Client: What is the target, and where is its site?

Consultant: It is a PaaI family thioesterase from Sandarakinorhabdus sp. The site combines loops, strand residues and a hydrophobic stretch of helix.

Client: Here is the target: MNQPDIPDGFSPHLRSSPVTDAWAPIFARITPTAFILGLHVATCHCNGRGLLHGGVIAALADNAMGLSAALHASPPASPVTTSLSIDYFGKAALGAWLTFETDHVSIHGHTVVTHAMVLADGVAVARASAGFRLPKA

And the starting design, a 67-residue minibinder: DDDRDDDDDDDEIIDALYKLIRILKQLKDDLKDPGINDEDRDFIIDMIRQLKAQIQREIEEYKRRKR

Co-folded model of the target and the binder:
Amino acid sequence: MNQPDIPDGFSPHLRSSPVTDAWAPIFARITPTAFILGLHVATCHCNGRGLLHGGVIAALADNAMGLSAALHASPPASPVTTSLSIDYFGKAALGAWLTFETDHVSIHGHTVVTHAMVLADGVAVARASAGFRLPKA
Amino acid sequence: DDDRDDDDDDDEIIDALYKLIRILKQLKDDLKDPGINDEDRDFIIDMIRQLKAQIQREIEEYKRRKR
């Protein structure tokens, strides 16, 4: 009957994506400036040693920053990733509430620069940066 | 206590909701462009669905906190 606690403001993420569907359930929170993704760390996100996989963090951070970039575009369009950098400095336990929180979006012509913090139970565990190209101005 | 601090909190919550509603209205207007391709149209529809769910969630949270 009950599911893991979902922090206030989050609801099921409705957009399907082949790469991230395997990691469902994924949740979303839209603020006026950011499209935030969240999930509970489960075994499907971990490597064979039970550690949260850095590649999962990278893929979800890229997805969240891309959606945030699209939120700032007019009209919105799905941007193309041109660079992605992740600094990993913390750990997330199985069951932790993991969020990908965009905190910077700047648009320069066709180029978008974004930054996001990755939090586990509210504690920063990684910092992400990405460049995107918008399909048109 | 006769302090009415609820007005300040209400203003912040209402302002955030208006910003989300403004974004929703813009997205609906974007769909009216007859030149929009199917891929961009589907993307905007997905954004609208998610934003509607967000606005509903914020309204429910606001009501819960006011109880």

Consultant: Its two helices meet the target, the first at Pro32 and Pro76, the second along a stretch including Arg15, Ile30 and Leu71. All structures and outcomes here are computed predictions, with nothing measured in a lab.

Client: The first step is D42Y, where the binder's Asp42 has no steady target contact. Is it a downgrade?

Consultant: No, a predicted lateral move. Tyrosine finds no partner either, so we keep the starting design as the working design.

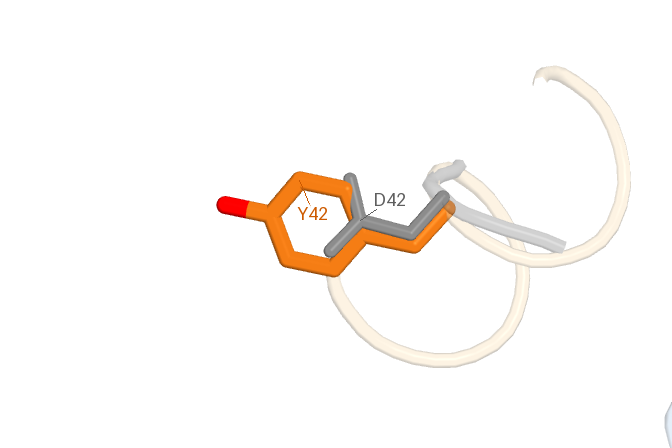
D42Y, with no target residue near enough to draw; close-ups show old side chains gray, new ones orange and target residues blue. These views use one predicted model apiece and draw its polar contacts as dashes; the discussion ignores those that don't recur across predictions.

Client: Next is Q50R. Gln50 hydrogen-bonds to the target's Pro12 and Leu14 backbone and touches His13, Ala28, Ile30 and Phe35. Does binding rise?

Consultant: No, predicted binding falls sharply, and the binder cannot be placed reliably. A long, charged arginine probably fits poorly in this partly hydrophobic pocket.

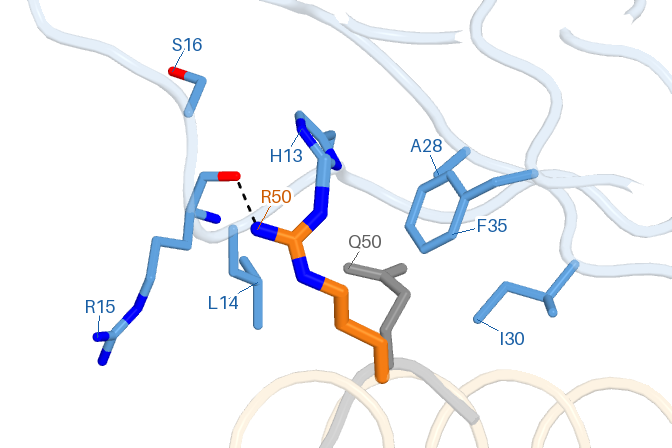
Q50R among the target's Leu14, Ala28, Ile30 and Phe35.

Client: What is the outcome of D46N? Asp46 forms a salt bridge with the target's Arg15.

Consultant: No meaningful shift is predicted. Asparagine still touches Arg15, though the binder's Met47 loses the target's Leu71. The charge pairing seems dispensable.

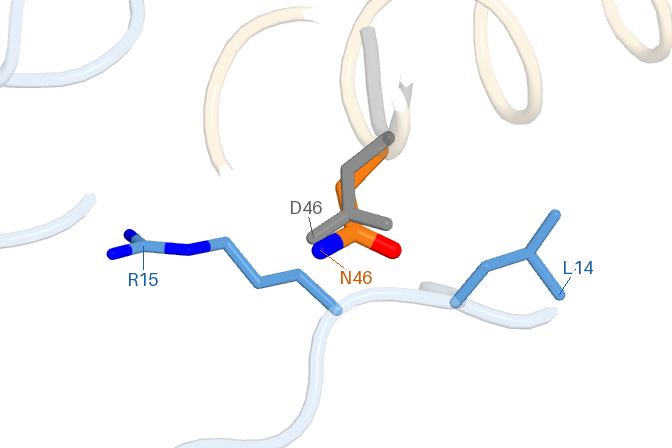
D46N beside the target's Leu14 and Arg15.

Client: And the verdict on Q54R? Gln54 hydrogen-bonds to the target's Gly9 and Ile30 backbone and rests against Arg29.

Consultant: Strongly unfavourable in the prediction, with no trustworthy arrangement of the complex. Arginine may be too long to reproduce those bonds, and would bring positive charge near Arg29.

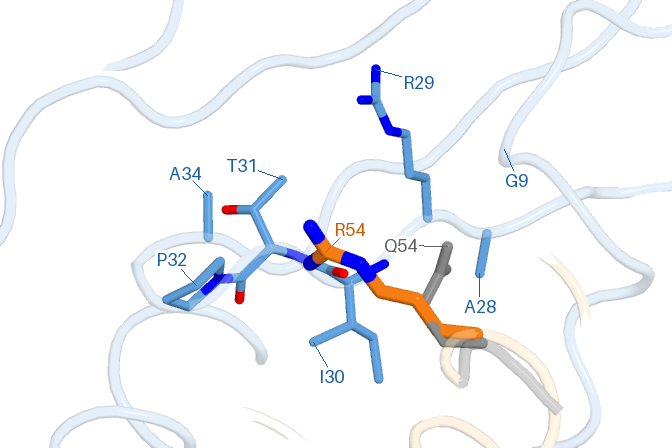
Q54R laid onto the earlier design's pose, near the target's Gly9, Arg29 and Ile30.

Client: In R57V, the arginine being replaced hydrogen-bonds to the target's Phe10 backbone. Is that a downgrade?

Consultant: No, a predicted upgrade, and Val57 enters the working design. It sits against the target's Gly9. A compact side chain may suit this loop better than a flexible, charged one, even without the hydrogen bond.

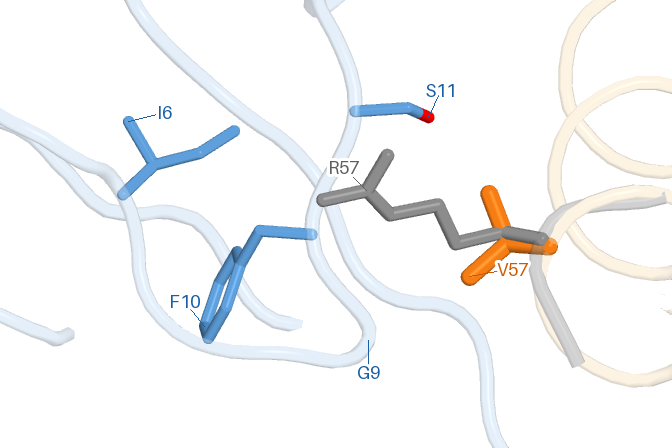
R57V by the target's Gly9 and Phe10.

Client: Does binding rise after D30Y? Asp30 lies against the target's Pro75.

Consultant: No, predicted binding stays flat. Tyrosine reaches Pro76 too, but the added contact brings no evident benefit.

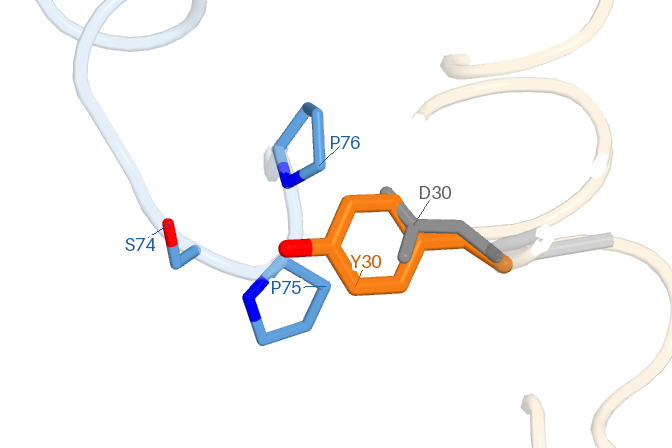
D30Y with the target's Ser74, Pro75 and Pro76.

Client: What comes of Q26K? Gln26 has no steady partner on the target.

Consultant: No real shift is predicted. Lysine only grazes the target loop from Ala73 to Pro76, probably too lightly to matter.

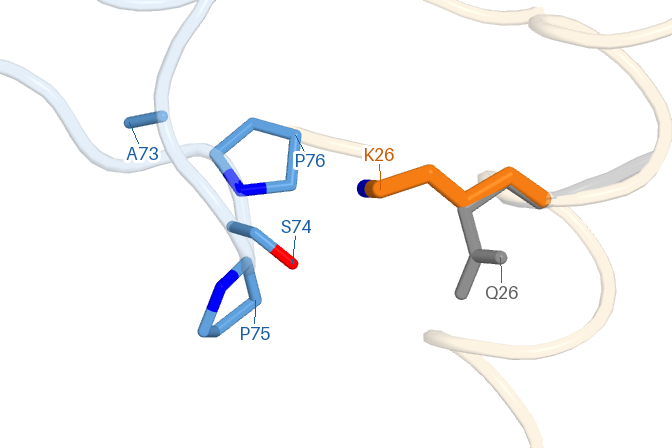
Q26K alongside the target's Ala73 to Pro76.

Client: What is the verdict on D30A, replacing that same aspartate against Pro75?

Consultant: Neutral, with predicted binding unchanged. Alanine just brushes the target's Pro76. With large and small replacements tolerated, this position seems to contribute little in this design.

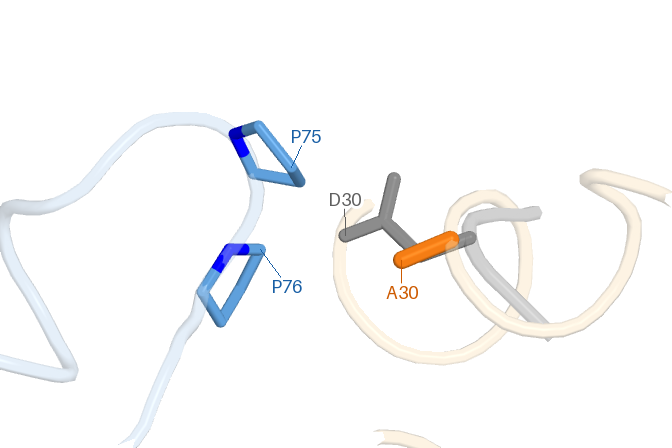
D30A near the target's Pro75 and Pro76.

Client: Glu61 sits close to the target's Asp8, which is also negative. Is E61K a downgrade?

Consultant: No, essentially a lateral move in the prediction. Lysine forms no lasting contact, so the acid pairing was probably costing little.

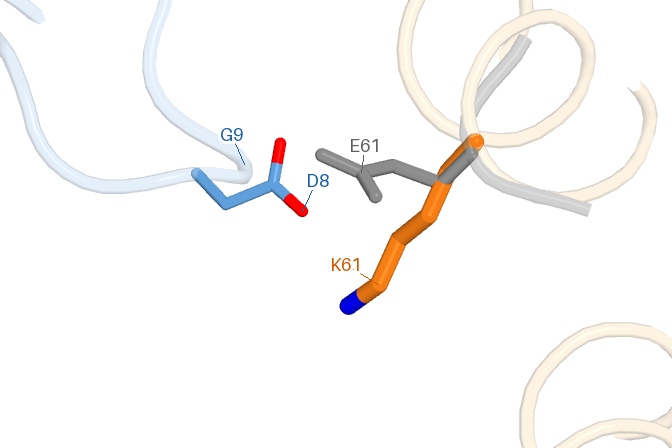
E61K near the target's Asp8 and Gly9.

Client: Asp42 now skims the target's Arg15. Does D42W raise binding?

Consultant: No, computed binding stays level. Tryptophan also only skims Arg15, so there seems to be little surface for a ring to cover.

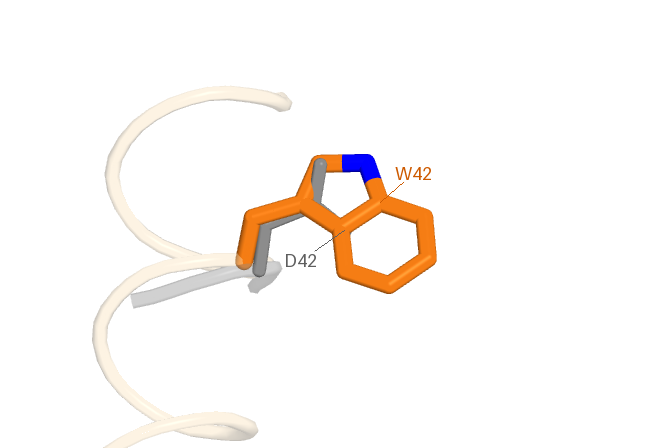
D42W, with no target residue close enough to show.

Client: What is the outcome of A16L? Ala16 touches the target's Pro32 in the working design.

Consultant: No meaningful change is expected. Leucine touches the same proline, and its extra bulk finds no new partner.

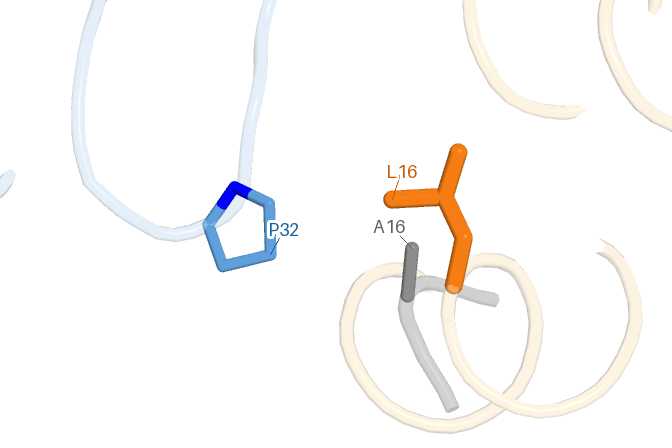
A16L beside the target's Pro32.

Client: Your verdict on Q50S? Gln50 still bonds to the target's Pro12 and Leu14 backbone, beside Ala28, Ile30 and Phe35.

Consultant: Neutral in the prediction. Serine keeps only the Phe35 contact, so those hydrogen bonds appear optional. That suggests arginine's trouble was its size or charge.

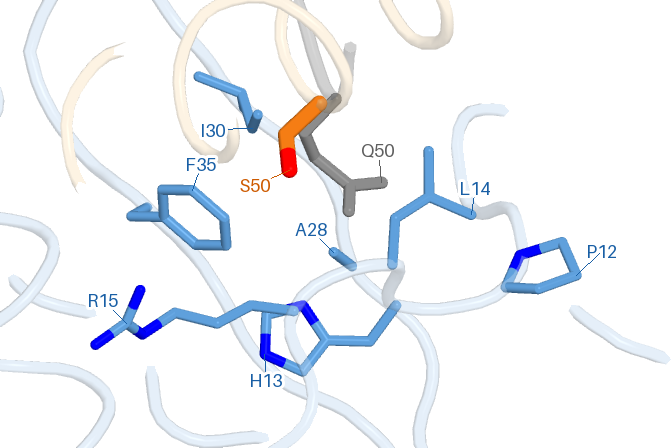
Q50S among the target's Pro12, Leu14, Ile30 and Phe35.

Client: Met47 nestles against the target's Phe35 and Leu71. Is M47Q a downgrade?

Consultant: Yes, a large predicted downgrade, leaving the binder's placement uncertain. Glutamine is similar in size, so the likely problem is burying a polar amide against hydrophobic side chains.

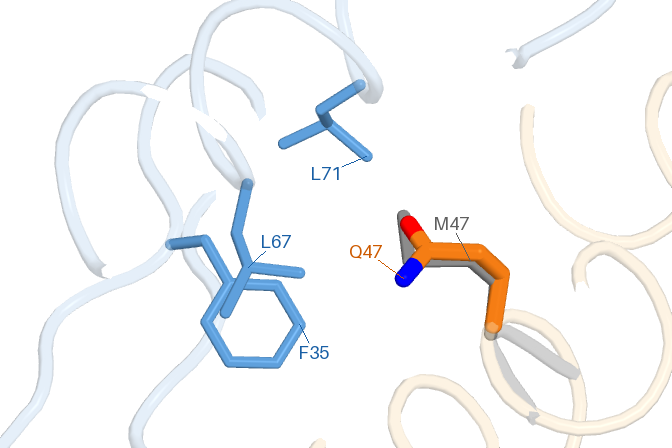
M47Q laid onto the earlier design's pose, with the target's Phe35, Leu67 and Leu71.

Client: Leu27 contacts the target's Pro76. Does binding rise after L27F?

Consultant: Yes, predicted binding rises, and Phe27 joins Val57 in the working design. The ring touches both Leu71 and Pro76. The binder's Gln26 and Asp30 also gain hydrogen bonds to the target's Ser74, and Met47 reaches Ala70. Filling this hydrophobic space plausibly seats the neighbouring residues better.

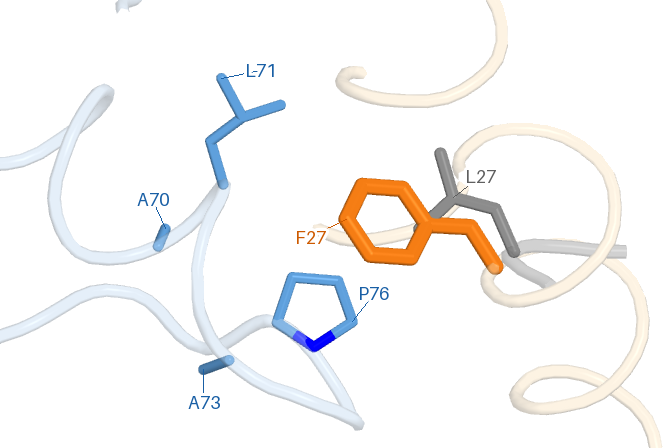
L27F with the target's Ala70, Leu71, Ala73 and Pro76.

Client: What comes of Q50K? Gln50 retains its backbone bonds and its contacts with the target's Leu14, Ala28, Ile30 and Phe35.

Consultant: A large predicted reduction. Lysine touches only His13 and Phe35. The binder's Gln26 also loses Ser74, and Phe43 loses Arg15 and Leu67. As with arginine, a long positive side chain seems to disturb the wider interface, whereas small, neutral serine is accommodated.

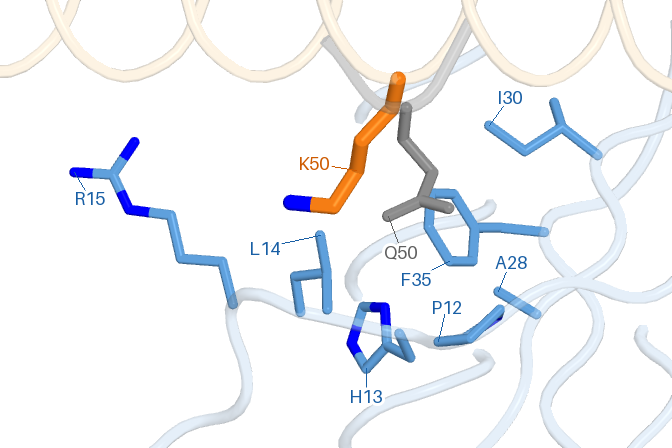
Q50K among the target's His13, Leu14, Ile30 and Phe35.

Client: And the verdict on Q26M, with Gln26 now hydrogen-bonded to the target's Ser74?

Consultant: Unfavourable, with weaker predicted binding. Methionine makes no steady contact, the binder's Asp30 loses Ser74 too, and Met47 loses Ala70. The amide probably helps hold this loop. Lysine was tolerated here, but before Phe27 arrived and that bond formed.

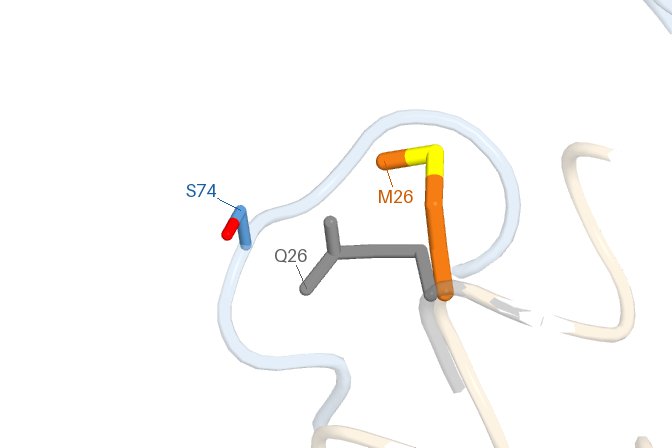
Q26M next to the target's Ser74.

Client: Asp5, in a binder loop, has no steady target contact. Is D5E a downgrade?

Consultant: No, a predicted sideways move. Glutamate keeps the charge and likewise stays unengaged.

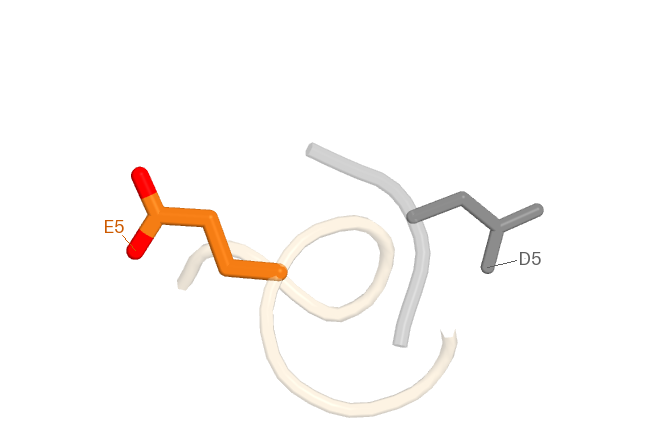
D5E, with the old binder laid onto the new pose and no target residue near enough to draw.

Client: Does binding rise after D10L? Asp10, in the first helix, also lacks a target partner.

Consultant: No, it stays flat in the prediction. Leucine finds no partner, and the binder's Leu20 loses the target's Pro32 without evident cost.

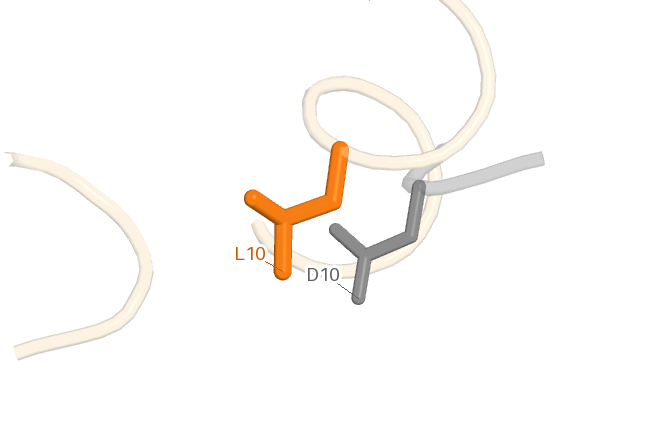
D10L, with no target residue within drawing range.

Client: Which design comes out best overall?

Consultant: The one carrying R57V and L27F. Its predicted binding is far better than the start's, and its interface is modelled with confidence.

Its sequence is: DDDRDDDDDDDEIIDALYKLIRILKQFKDDLKDPGINDEDRDFIIDMIRQLKAQIQVEIEEYKRRKR

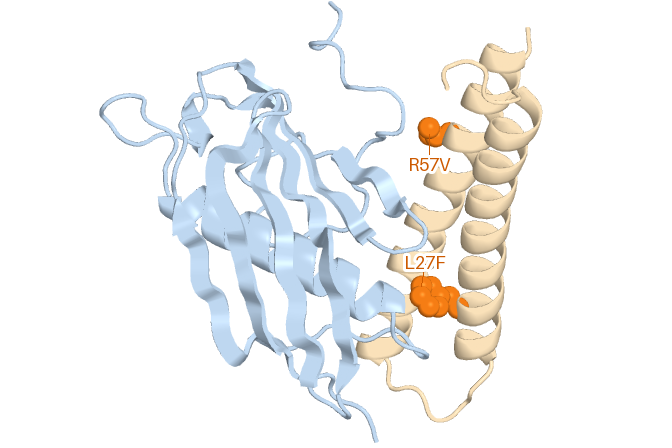
The final complex, target pale blue and binder pale orange, with the side chains changed by L27F and R57V as orange spheres.

Client: So what does this target want from a binder?

Consultant: The predictions favor a hydrophobic centre, with the binder's Phe27 against the target's Leu71 and Pro76, and Met47 against Phe35, Ala70 and Leu71. The binder's Phe43, Ile44, Leu20, Ile23 and Leu51 add nonpolar contacts, though no edit tests them.

Around that centre, they favor neutral polar side chains: Gln54 for the target's Gly9 and Ile30 backbone, Gln26 for Ser74 once Phe27 is present, and glutamine or serine at binder position 50. Compact valine is preferred to arginine at 57.

They argue against arginine or lysine at 50, arginine at 54, polar glutamine at 47 and methionine at 26. Extra bulk at binder positions 16, 30 and 42, or reversing the charge at 61, brings no predicted gain.